Q: The target is human lysosomal thioesterase PPT2, and the binder is an antibody Fv, numbered sequentially along each chain.

Target: SYKPVIVVHGLFDSSYSFRHLLEYINETHPGTVVTVLDLFDGRESLRPLWEQVQGFREAVVPIMAKAPQGVHLICYSQGGLVCRALLSVMDDHNVDSFISLSSPQMGQYGDTDYLKWLFPTSMRSNLYRICYSPWGQEFSICNYWHDPHHDDLYLNASSFLALINGERDHPNATVWRKNFLRVGHLVLIGGPDDGVITPWQSSFFGFYDANETVLEMEEQLVYLRDSFGLKTLLARGAIVRCPMAGISHTAWHSNRTLYETCIEPWLS

Starting design: VH: QVQLVQSGAEVKKPGSSVKVSCKASGGTFSDYAISWVRQAPGQGLEYLGYIIPIFGTAKYNEKFKGRVTITADKSTSTAYMELSSLRSEDTAVYYCARGPGYSDFWEGYFDYWGQGTMVTVSS VL: DVVMTQSPLSLPVTLGQPASISCRSSQSLVYRDGNTYLYWFQQRPGQSPRRLIYKVSNRDSGVPDRFSGSGSGTDFTLKISRVEAEDVGVYYCMQGTHWPYTFGQGTKLEIK

In silico complex, binder last:
């Protein structure tokens, strides 16, 4: 029999968005227990990410307890950050495959299509004024906003991303790294036509330098210092990179080819 | 040159609702948080909540849990505060105030206030 | 909630004399970015509050230089070097570091 699968949704999202993914899993892995967590739906997905992590932790504990052989996580967009933090704070997780589906793992520096349409000049160069404030950090978008031109503000003000990346000192950092390293595989999925995740390479732990040149995962300080275990996982052969062109941000969980290529092989 | 103009005074019965408007002019509405603060007669200031219009949702003081709703309409540059299940102790002047922005006004914590809206709750 | 305690609550002052208003918070107001989000407001009779001081010590444009703010951590002070008749009103401190944001009780300044 197949390991249970837990699905965590993204910003302004709900469990209904994953109906096609559920169909694909049922077709290729019949009998698999799939739970799409129905927490922090819609506007509730704007709550601080640490609140979301706590709520999702409470929901996954009984599922993991009933599956001593392990579980898989499929985590979409903002949900991938929630899941990575979850794997860091749970000393008792039994996750085999952590499948990160177009998630802004190194942060976000891009306007939504809605904001671009309303404001002719890009808002991304100014959003740091809101996000790196006590007011802004009460909203999830700002918890992973990463302005490469104001890195000092990011490092000092981020209540979430700078901590789980080990970019700012935290007394639990060593324990968080140990917990995260218990994962069997880290499967990174994303692509250049996503249209939302900016840079799209954030889904693969790449990100902009101060000149907006993308540095790949292996060039990132957090990788080189092995702050939360990326270098260790790569050396272990546990990181799988599965880029795919031609998929927009809302289509990752409803594209059959993406599922068969990037997700299906990891649902043992 | 930023101005916040609020709707007029209201008299309400206990158990009803009130919706106060706050129209912004002289600046870009989406640049700022809009906060709501009230002041009972002869008393101090009390913070109700704020909205960041870009995100289209608000954060509320738990004291008013379930009774306060703060919204924004970007097309009219207007924020709204609705307080339901009114009680006599909700009698107060309700103010809107500008919060931090992302353009030219990054230090705009409460730098502009509306004129206030008196809400009287009596039977 | 962070409690903001002002002292005194009533402050009768002779014209031309200095005035000092204390504000104490129940927790440090230093945010993780190094800033301290402490504000002072003046409310003249019948008017909306007006910001005087932002982030502890920064005077707003148009606020006379006789007003000054100081303090750190949990203890803050608003000083008026020479009180004038137009300074009559209620003065509030407010913290913007910890949600929910809270105000002091107010200090009523009067000319005796």
């Amino acid at each position: 029999s197949y390991k249970p699968v837990i699905v965590v949704h993204g910003l302004f999202d709900s469990s209904y968005s994953f109906r096609h993914l559920l169909e694909y899993i049922n077709e290729t892995h019949p009998g698999t227990v799939v739970t799409v967590l129905d927490l922090f739906d819609g506007r509730e997905s704007l709550r601080p990410l640490w609140e979301q992590v706590q709520g999702f932790r409470e929901a996954v504990v009984p599922i993991m307890a009933k599956a001593p052989q392990g579980v898989h996580l499929i985590c979409y967009s903002q949900g991938g950050l929630v899941c990575r933090a979850l794997l860091s704070v749970m000393d008792d997780h039994n996750v085999d495959s952590f499948i990160s589906l177009s998630s802004p793992q190194m942060g976000q520096y891009g306007d939504t299509d809605y904001l671009k349409w309303l404001f002719p000049t890009s808002m991304r160069s100014n959003l740091y004024r809101i996000c790196y404030s006590p007011w802004g950090q009460e909203f999830s978008i700002c918890n992973y906003w990463h302005d490469p031109h104001h890195d000092d503000l990011y490092l000092n003000a981020s209540s979430f991303l700078a901590l789980i990346n080990g970019e700012r000192d935290h007394p639990n950092a060593t324990v968080w790294r140990k917990n995260f390293l218990r994962v069997g595989h880290l499967v990174l999925i994303g692509g250049p036509d996503d249209g939302v995740i900016t840079p799209w390479q954030s889904s693969f732990f790449g990100f902009y330098d101060a000149n907006e040149t993308v540095l790949e995962m292996e060039e990132q300080l957090v990788y080189l210092r092995d702050s939360f275990g990326l270098k260790t996982l790569l050396a272990r052969g546990a990181i799988v990179r599965c880029p795919m062109a031609g998929i927009s941000h809302t289509a990752w969980h409803s594209n059959r080819t993406l599922y068969e290529t990037c997700i299906e092989p990891w649902l043992s | 040159q930023v101005q916040l103009v609020q709707s007029g005074a209201e008299v309400k019965k206990p158990g009803s609702s009130v919706k106060v408007s706050c129209k912004a002019s002289g600046g870009t509405f989406s640049d700022y948080a809009i906060s709501w603060v009230r002041q009972a007669p002869g008393q101090g200031l009390e913070y109700l909540g704020y909205i960041i219009p870009i995100f289209g949702t608000a954060k509320y003081n738990e004291k008013f849990k379930g009774r306060v709703t703060i919204t924004a309409d970007k097309s009219t540059s207007t924020a709204y505060m609705e307080l339901s299940s009114l009680r006599s102790e909700d009698t107060a002047v309700y103010y809107c105030a500008r919060g931090p922005g992302y353009s030219d006004f990054w230090e705009g914590y409460f730098d502009y206030w509306g004129q206030g809206t008196m809400v009287t709750v009596s039977s | 909630d962070v409690v903001m305690t002002q002292s005194p609550l009533s402050l009768p002052v002779t014209l031309g004399q200095p005035a000092s208003i204390s504000c104490r918070s129940s927790q440090s107001l230093v945010y993780r970015d190094g800033n301290t989000y402490l504000y002072w407001f003046q409310q003249r009779p019948g008017q909306s509050p007006r910001r005087l001081i932002y982030k502890v010590s920064n005077r707003d444009s148009g606020v006379p230089d006789r007003f000054s703010g100081s303090g750190s951590g949990t203890d803050f002070t608003l000083k008026i070097s020479r009180v004038e008749a137009e300074d009559v009103g209620v003065y509030y401190c407010m913290q913007g570091t910890h949600w929910p944001y809270t105000f002091g009780q107010g200090t009523k300044l009067e000319i005796k």

What is the site like?

A: It spans helices and loops, with the target's hydrophobic Leu46, Phe119, Ile130, Pro134, Trp135 and Phe139 alongside its charged Arg43, Arg129 and Glu138. All structures and outcomes here are computed predictions, not measurements.

Q: In the first trial, should I expect light His98Arg to boost binding?

A: No, expect no real change. Neither side chain at this CDR-L3 position keeps in contact with the target. The starting design remains the current lead.

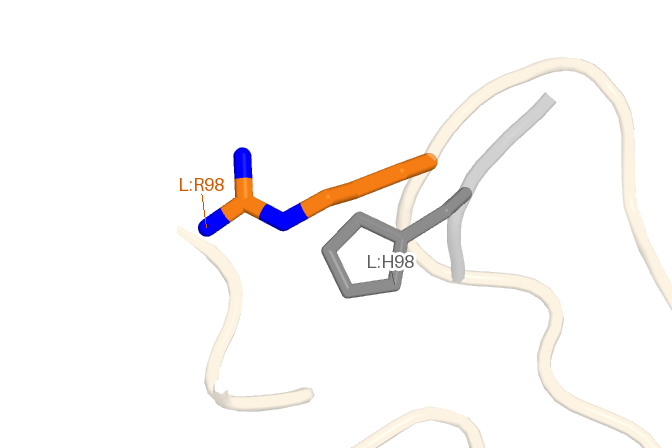
Light His98Arg, with no target residue near enough to draw; close-ups show old side chains in gray, new ones in orange and target residues in blue. In every panel, a dashed line is a polar contact in that particular model; the text counts only contacts that most of the models share.

Q: After heavy Ser30Thr and Tyr102Phe, does binding go down?

A: Yes, predicted binding goes down, so the pair is dropped. In CDR-H1, Thr30 loses the serine's contact with target Phe119. In CDR-H3, Tyr102 lies against target Met123, Asn126, Arg129 and Ile130, with a backbone hydrogen bond to Arg129, whereas Phe102 only grazes Ile130. Either loss could matter.

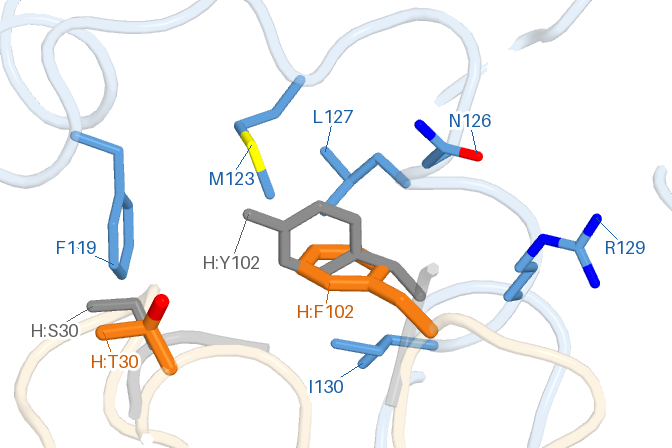
Heavy Ser30Thr and Tyr102Phe with target Phe119, Met123, Asn126, Arg129 and Ile130.

Q: Is binding diminished with heavy Thr57Ile plus Tyr102Phe?

A: No; it is predicted to be greatly enhanced, and this becomes the current lead. The antibody shifts, and heavy Phe102 settles among target Phe119, Ile130, Trp135 and Phe139, its backbone hydrogen-bonding to Ser122. That greasy cluster plausibly suits a ring without a hydroxyl. In CDR-H2, Ile57 keeps the threonine's contact with target Leu46 but not Phe139. Since Tyr102Phe also appears in the previous trial, the credit belongs to the pair.

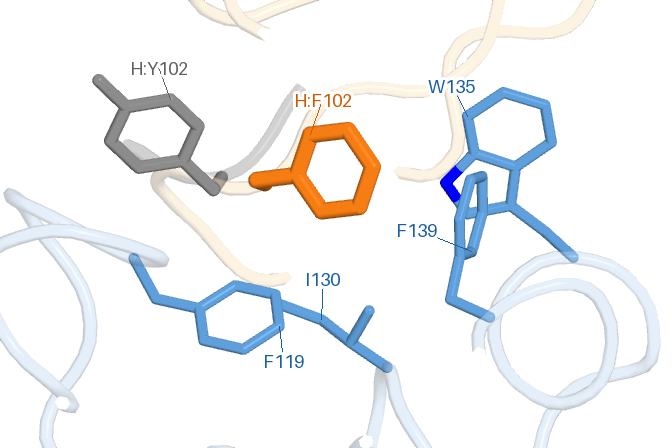
Heavy Tyr102Phe, with the old binder overlaid on the new pose, beside target Phe119, Ile130, Trp135 and Phe139.

Q: Would heavy Pro100Phe strengthen the grip?

A: No, it sharply weakens the modelled grip and is discarded. This CDR-H3 proline rests against target Trp135. Phenylalanine touches both Trp135 and Phe139, but heavy Ala33, Tyr50 and Ile52 all lose Trp135, suggesting that the larger ring disrupts the fit around it.

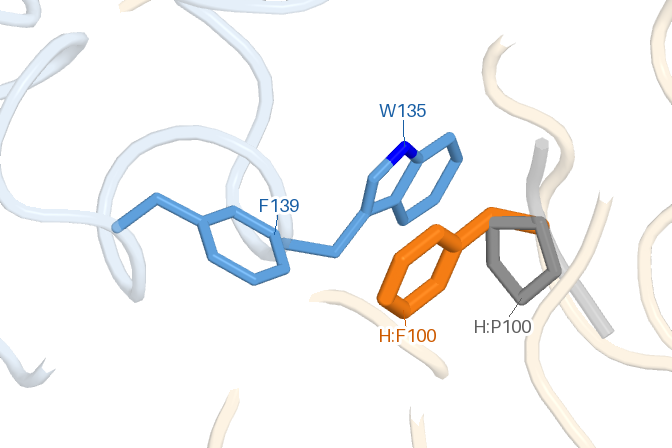
Heavy Pro100Phe with target Trp135 and Phe139.

Q: Claim: the heavy Lys59Arg variant and the current lead bind about equally. True or false?

A: True, as predicted, so the lead stays. Either positive side chain at this CDR-H2 position forms a salt bridge with target Glu138.

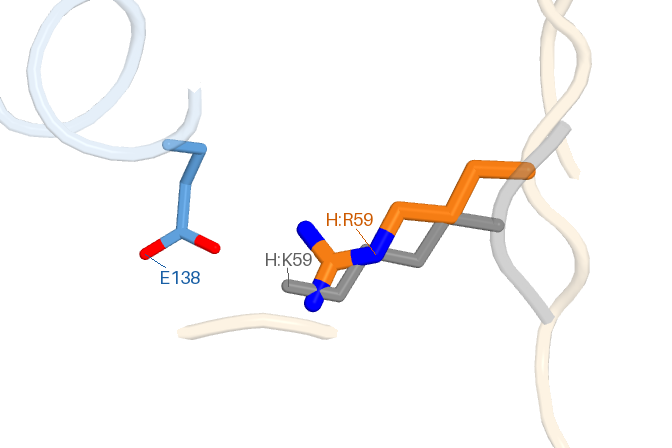
Heavy Lys59Arg with target Glu138.

Q: Compared with the current lead, does heavy Ile57Thr with Phe102Trp improve binding?

A: No, computed binding declines steeply, and neither is kept. Heavy Thr57 loses the isoleucine's hold on target Leu46. Heavy Trp102 meets the same four hydrophobic residues as phenylalanine but lacks the backbone hydrogen bond to target Ser122. Lost packing, extra bulk or both may be responsible.

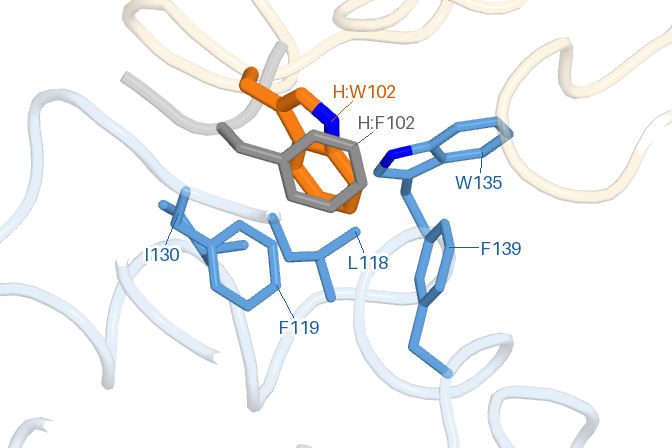
Heavy Phe102Trp with target Leu118, Phe119, Ile130, Trp135 and Phe139.

Q: Should I expect a boost from heavy Pro100Leu?

A: No, expect a large decline, so proline stays. Leucine still touches target Trp135, but heavy Ala33 and Tyr50 no longer do. As with phenylalanine, the likely lesson is that compact, rigid proline lets its neighbours close around that tryptophan.

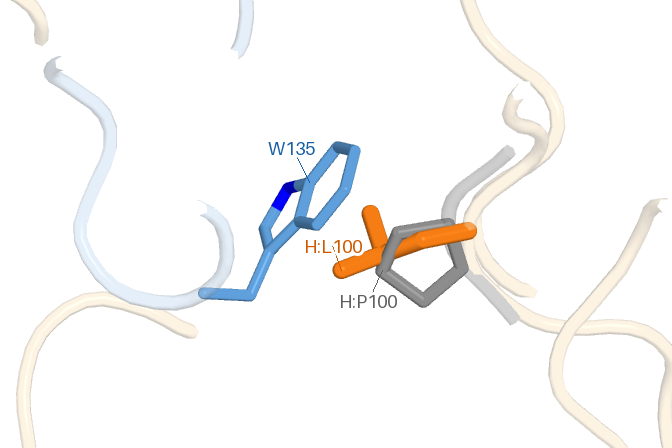
Heavy Pro100Leu with target Trp135.

Q: After heavy Ser103Thr and light Trp99Arg, does binding fall?

A: No, it stays level in the prediction, and the lead is unchanged. In CDR-H3, Thr103 brushes target Thr121 and Ser122 as serine does, and also Ile130. In CDR-L3, Arg99 forms a salt bridge with target Glu138, where tryptophan has no lasting contact. The contacts don't explain why this brings no gain.

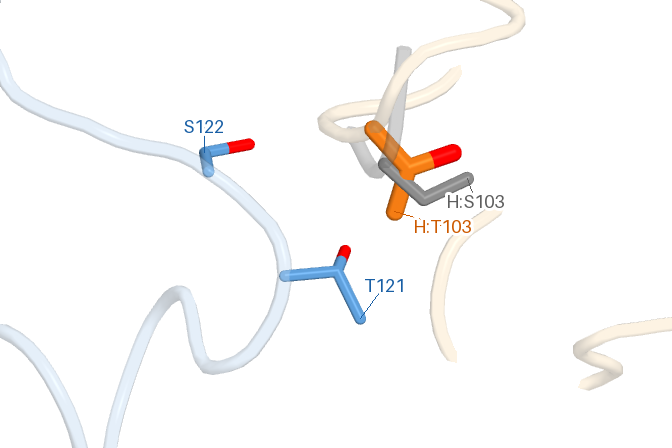
Heavy Ser103Thr with target Thr121 and Ser122.

Q: Is binding diminished in the variant with heavy Asp31Tyr, Tyr50Trp and Ser103Thr?

A: No; predicted binding is enhanced, and all three enter the current lead. In CDR-H2, Tyr50 contacts only target Trp135, while the broader Trp50 also reaches Glu138 and Phe139. Position 31 in CDR-H1 trades faint contacts with target Pro120 and Thr121 for faint ones with Trp117 and Leu118, and heavy Thr103 just skims target Ile130. The wider ring is a plausible cause, though this trial doesn't isolate it.

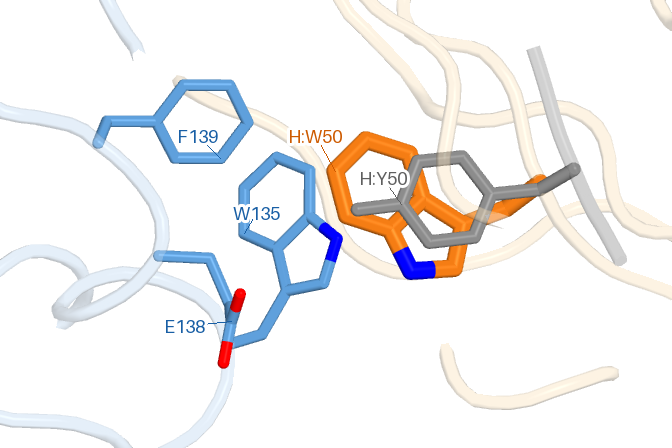
Heavy Tyr50Trp with target Trp135, Glu138 and Phe139.

Q: Would heavy Ile54Met tighten the grip?

A: No, modelled binding stays roughly where it is, and isoleucine is retained. This CDR-H2 residue hydrogen-bonds to target Arg43 through its backbone, which methionine does too.

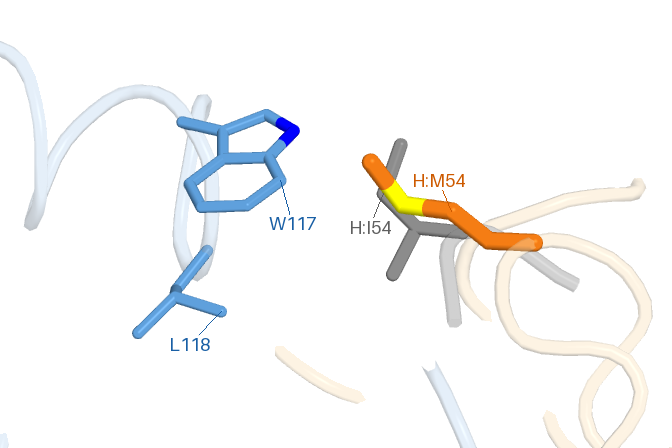
Heavy Ile54Met with target Trp117 and Leu118.

Q: Claim: a variant with light Arg59Leu, Trp99Arg and Tyr101Trp binds about as well as the current lead. True or false?

A: False; it is predicted to bind worse and is set aside. Light position 59, in CDR-L2, has no stable contact either way, and light Arg99 again pairs with target Glu138. In CDR-L3, Trp101 presses on target Trp135, which tyrosine only grazes. Meanwhile heavy Ala33 loses target Trp135 and heavy Trp50 loses target Phe139, so crowding is a possible cause.

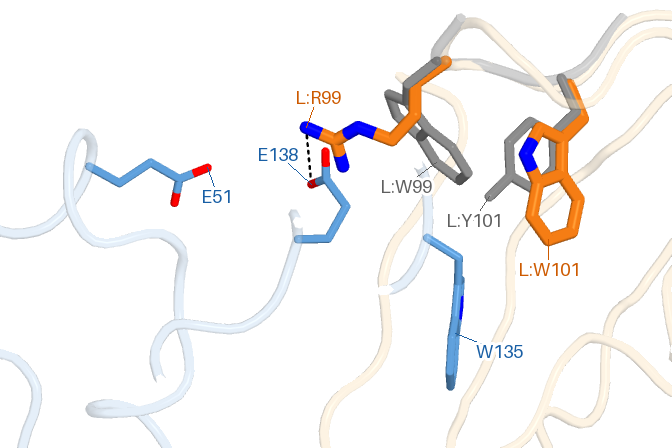
Light Trp99Arg and Tyr101Trp with target Glu51, Trp135 and Glu138.

Q: Against the current lead, is binding improved by heavy Ile54Met and Phe105Tyr with light Trp99Arg?

A: No, computed binding declines, and the lead stands. Heavy Met54 trades the backbone bond to target Arg43 for contact with Trp117 and Leu118. Heavy position 105, in CDR-H3, has no consistent partner with either ring. Light Arg99 gains the salt bridge to target Glu138 and a hydrogen bond to the Pro134 backbone. However, heavy Ala33 loses target Trp135, and heavy Ile57 and Ala58 lose target Arg47, which may outweigh the gains.

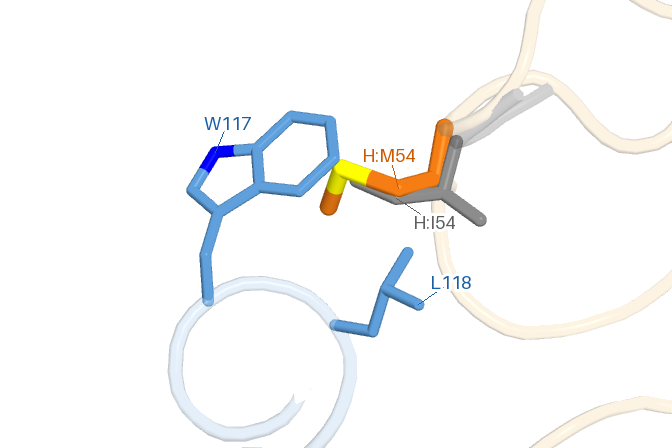
Heavy Ile54Met beside target Trp117 and Leu118.

Q: Should I expect heavy Lys59Arg to boost binding on this lead?

A: No, again expect little change, so lysine stays. Arginine preserves the salt bridge to target Glu138, though not the lysine's packing against it.

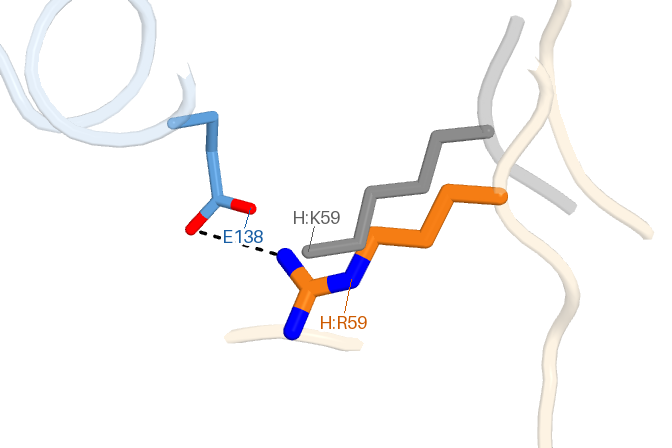
Heavy Lys59Arg beside target Glu138.

Q: Does binding go down after heavy Lys59Arg together with light Asn35Tyr, Arg59Leu, Gly96Ala and Trp99Arg?

A: No, predicted binding goes up instead, making this the current lead. Heavy Arg59 now bridges target Glu51 as well as Glu138, despite lying near the target's positive Arg47, and light Arg99 adds its bridge to Glu138. The heavy Gly101 backbone also gains a hydrogen bond to target Trp135. Light positions 35, in CDR-L1, and 59 have no firm contact before or after, and light 96, in CDR-L3, still only brushes target Pro134. The two arginines may cooperate on the acidic patch, but no single mutation can be credited.

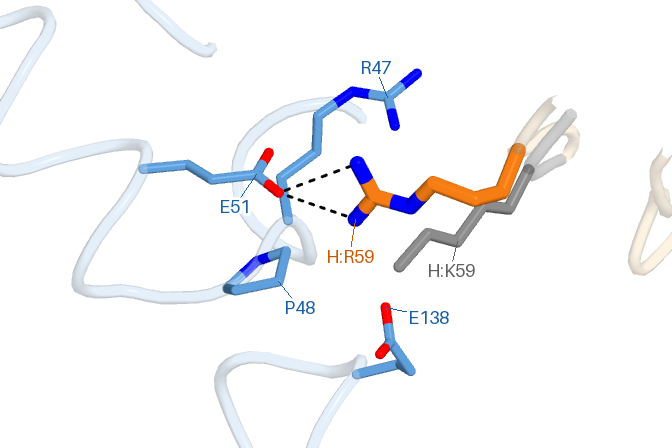
Heavy Lys59Arg with target Arg47, Pro48, Glu51 and Glu138.

Q: Is binding diminished in the light Tyr37Met variant?

A: Yes, it is predicted to be diminished, so tyrosine stays. Both side chains at this CDR-L1 position touch target Pro134, so the contacts alone don't explain it. Aromatic rings often stack well on proline, and flexible methionine may be a poorer match.

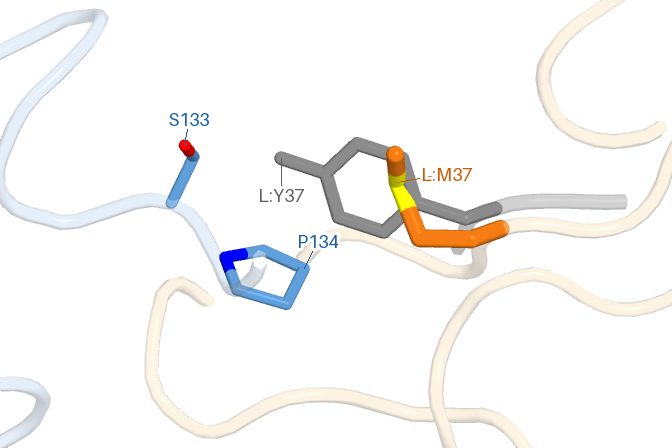
Light Tyr37Met with target Ser133 and Pro134.

Q: Which design is best overall?

A: The current lead, predicted to bind far better than the start. It carries heavy Asp31Tyr, Tyr50Trp, Thr57Ile, Lys59Arg, Tyr102Phe and Ser103Thr, with light Asn35Tyr, Arg59Leu, Gly96Ala and Trp99Arg.

Final design: VH: QVQLVQSGAEVKKPGSSVKVSCKASGGTFSYYAISWVRQAPGQGLEYLGWIIPIFGIARYNEKFKGRVTITADKSTSTAYMELSSLRSEDTAVYYCARGPGFTDFWEGYFDYWGQGTMVTVSS VL: DVVMTQSPLSLPVTLGQPASISCRSSQSLVYRDGYTYLYWFQQRPGQSPRRLIYKVSNLDSGVPDRFSGSGSGTDFTLKISRVEAEDVGVYYCMQATHRPYTFGQGTKLEIK

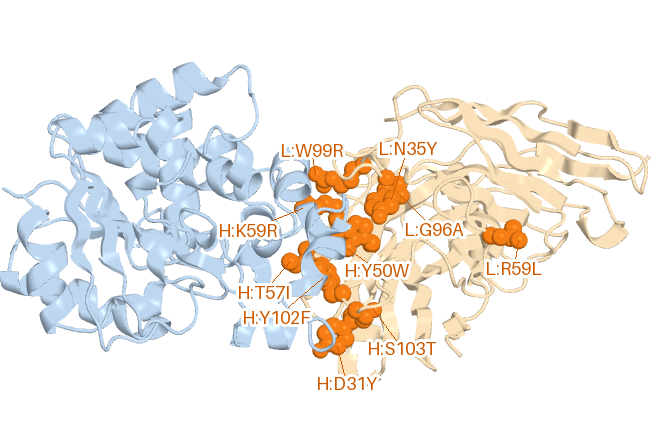
The final complex, with the target in pale blue, the binder in pale orange and side chains that differ from the start as orange spheres.

Q: What does this target want from a binder?

A: The predictions favor a close hydrophobic fit around target Trp135 and Phe139, built from small heavy Ala33 and Pro100, aliphatic Ile52, and aromatic Trp50, Phe55 and Phe102. The largest gain pairs heavy Phe102 with heavy Ile57, which rests on target Leu46. At the edges, they favor light Tyr37 against target Pro134, and positive side chains at heavy 59 and light 99 facing the target's Glu51 and Glu138 patch, although those arginines bring a gain only within a larger set of mutations.

They disfavor larger residues at heavy 100 and methionine at light 37. Tryptophan at heavy 102 or light 101 and threonine at heavy 30 or 57 are also suspect, on evidence from combined mutations only. Above all, avoid buying a new contact at the cost of the existing fit around target Trp135.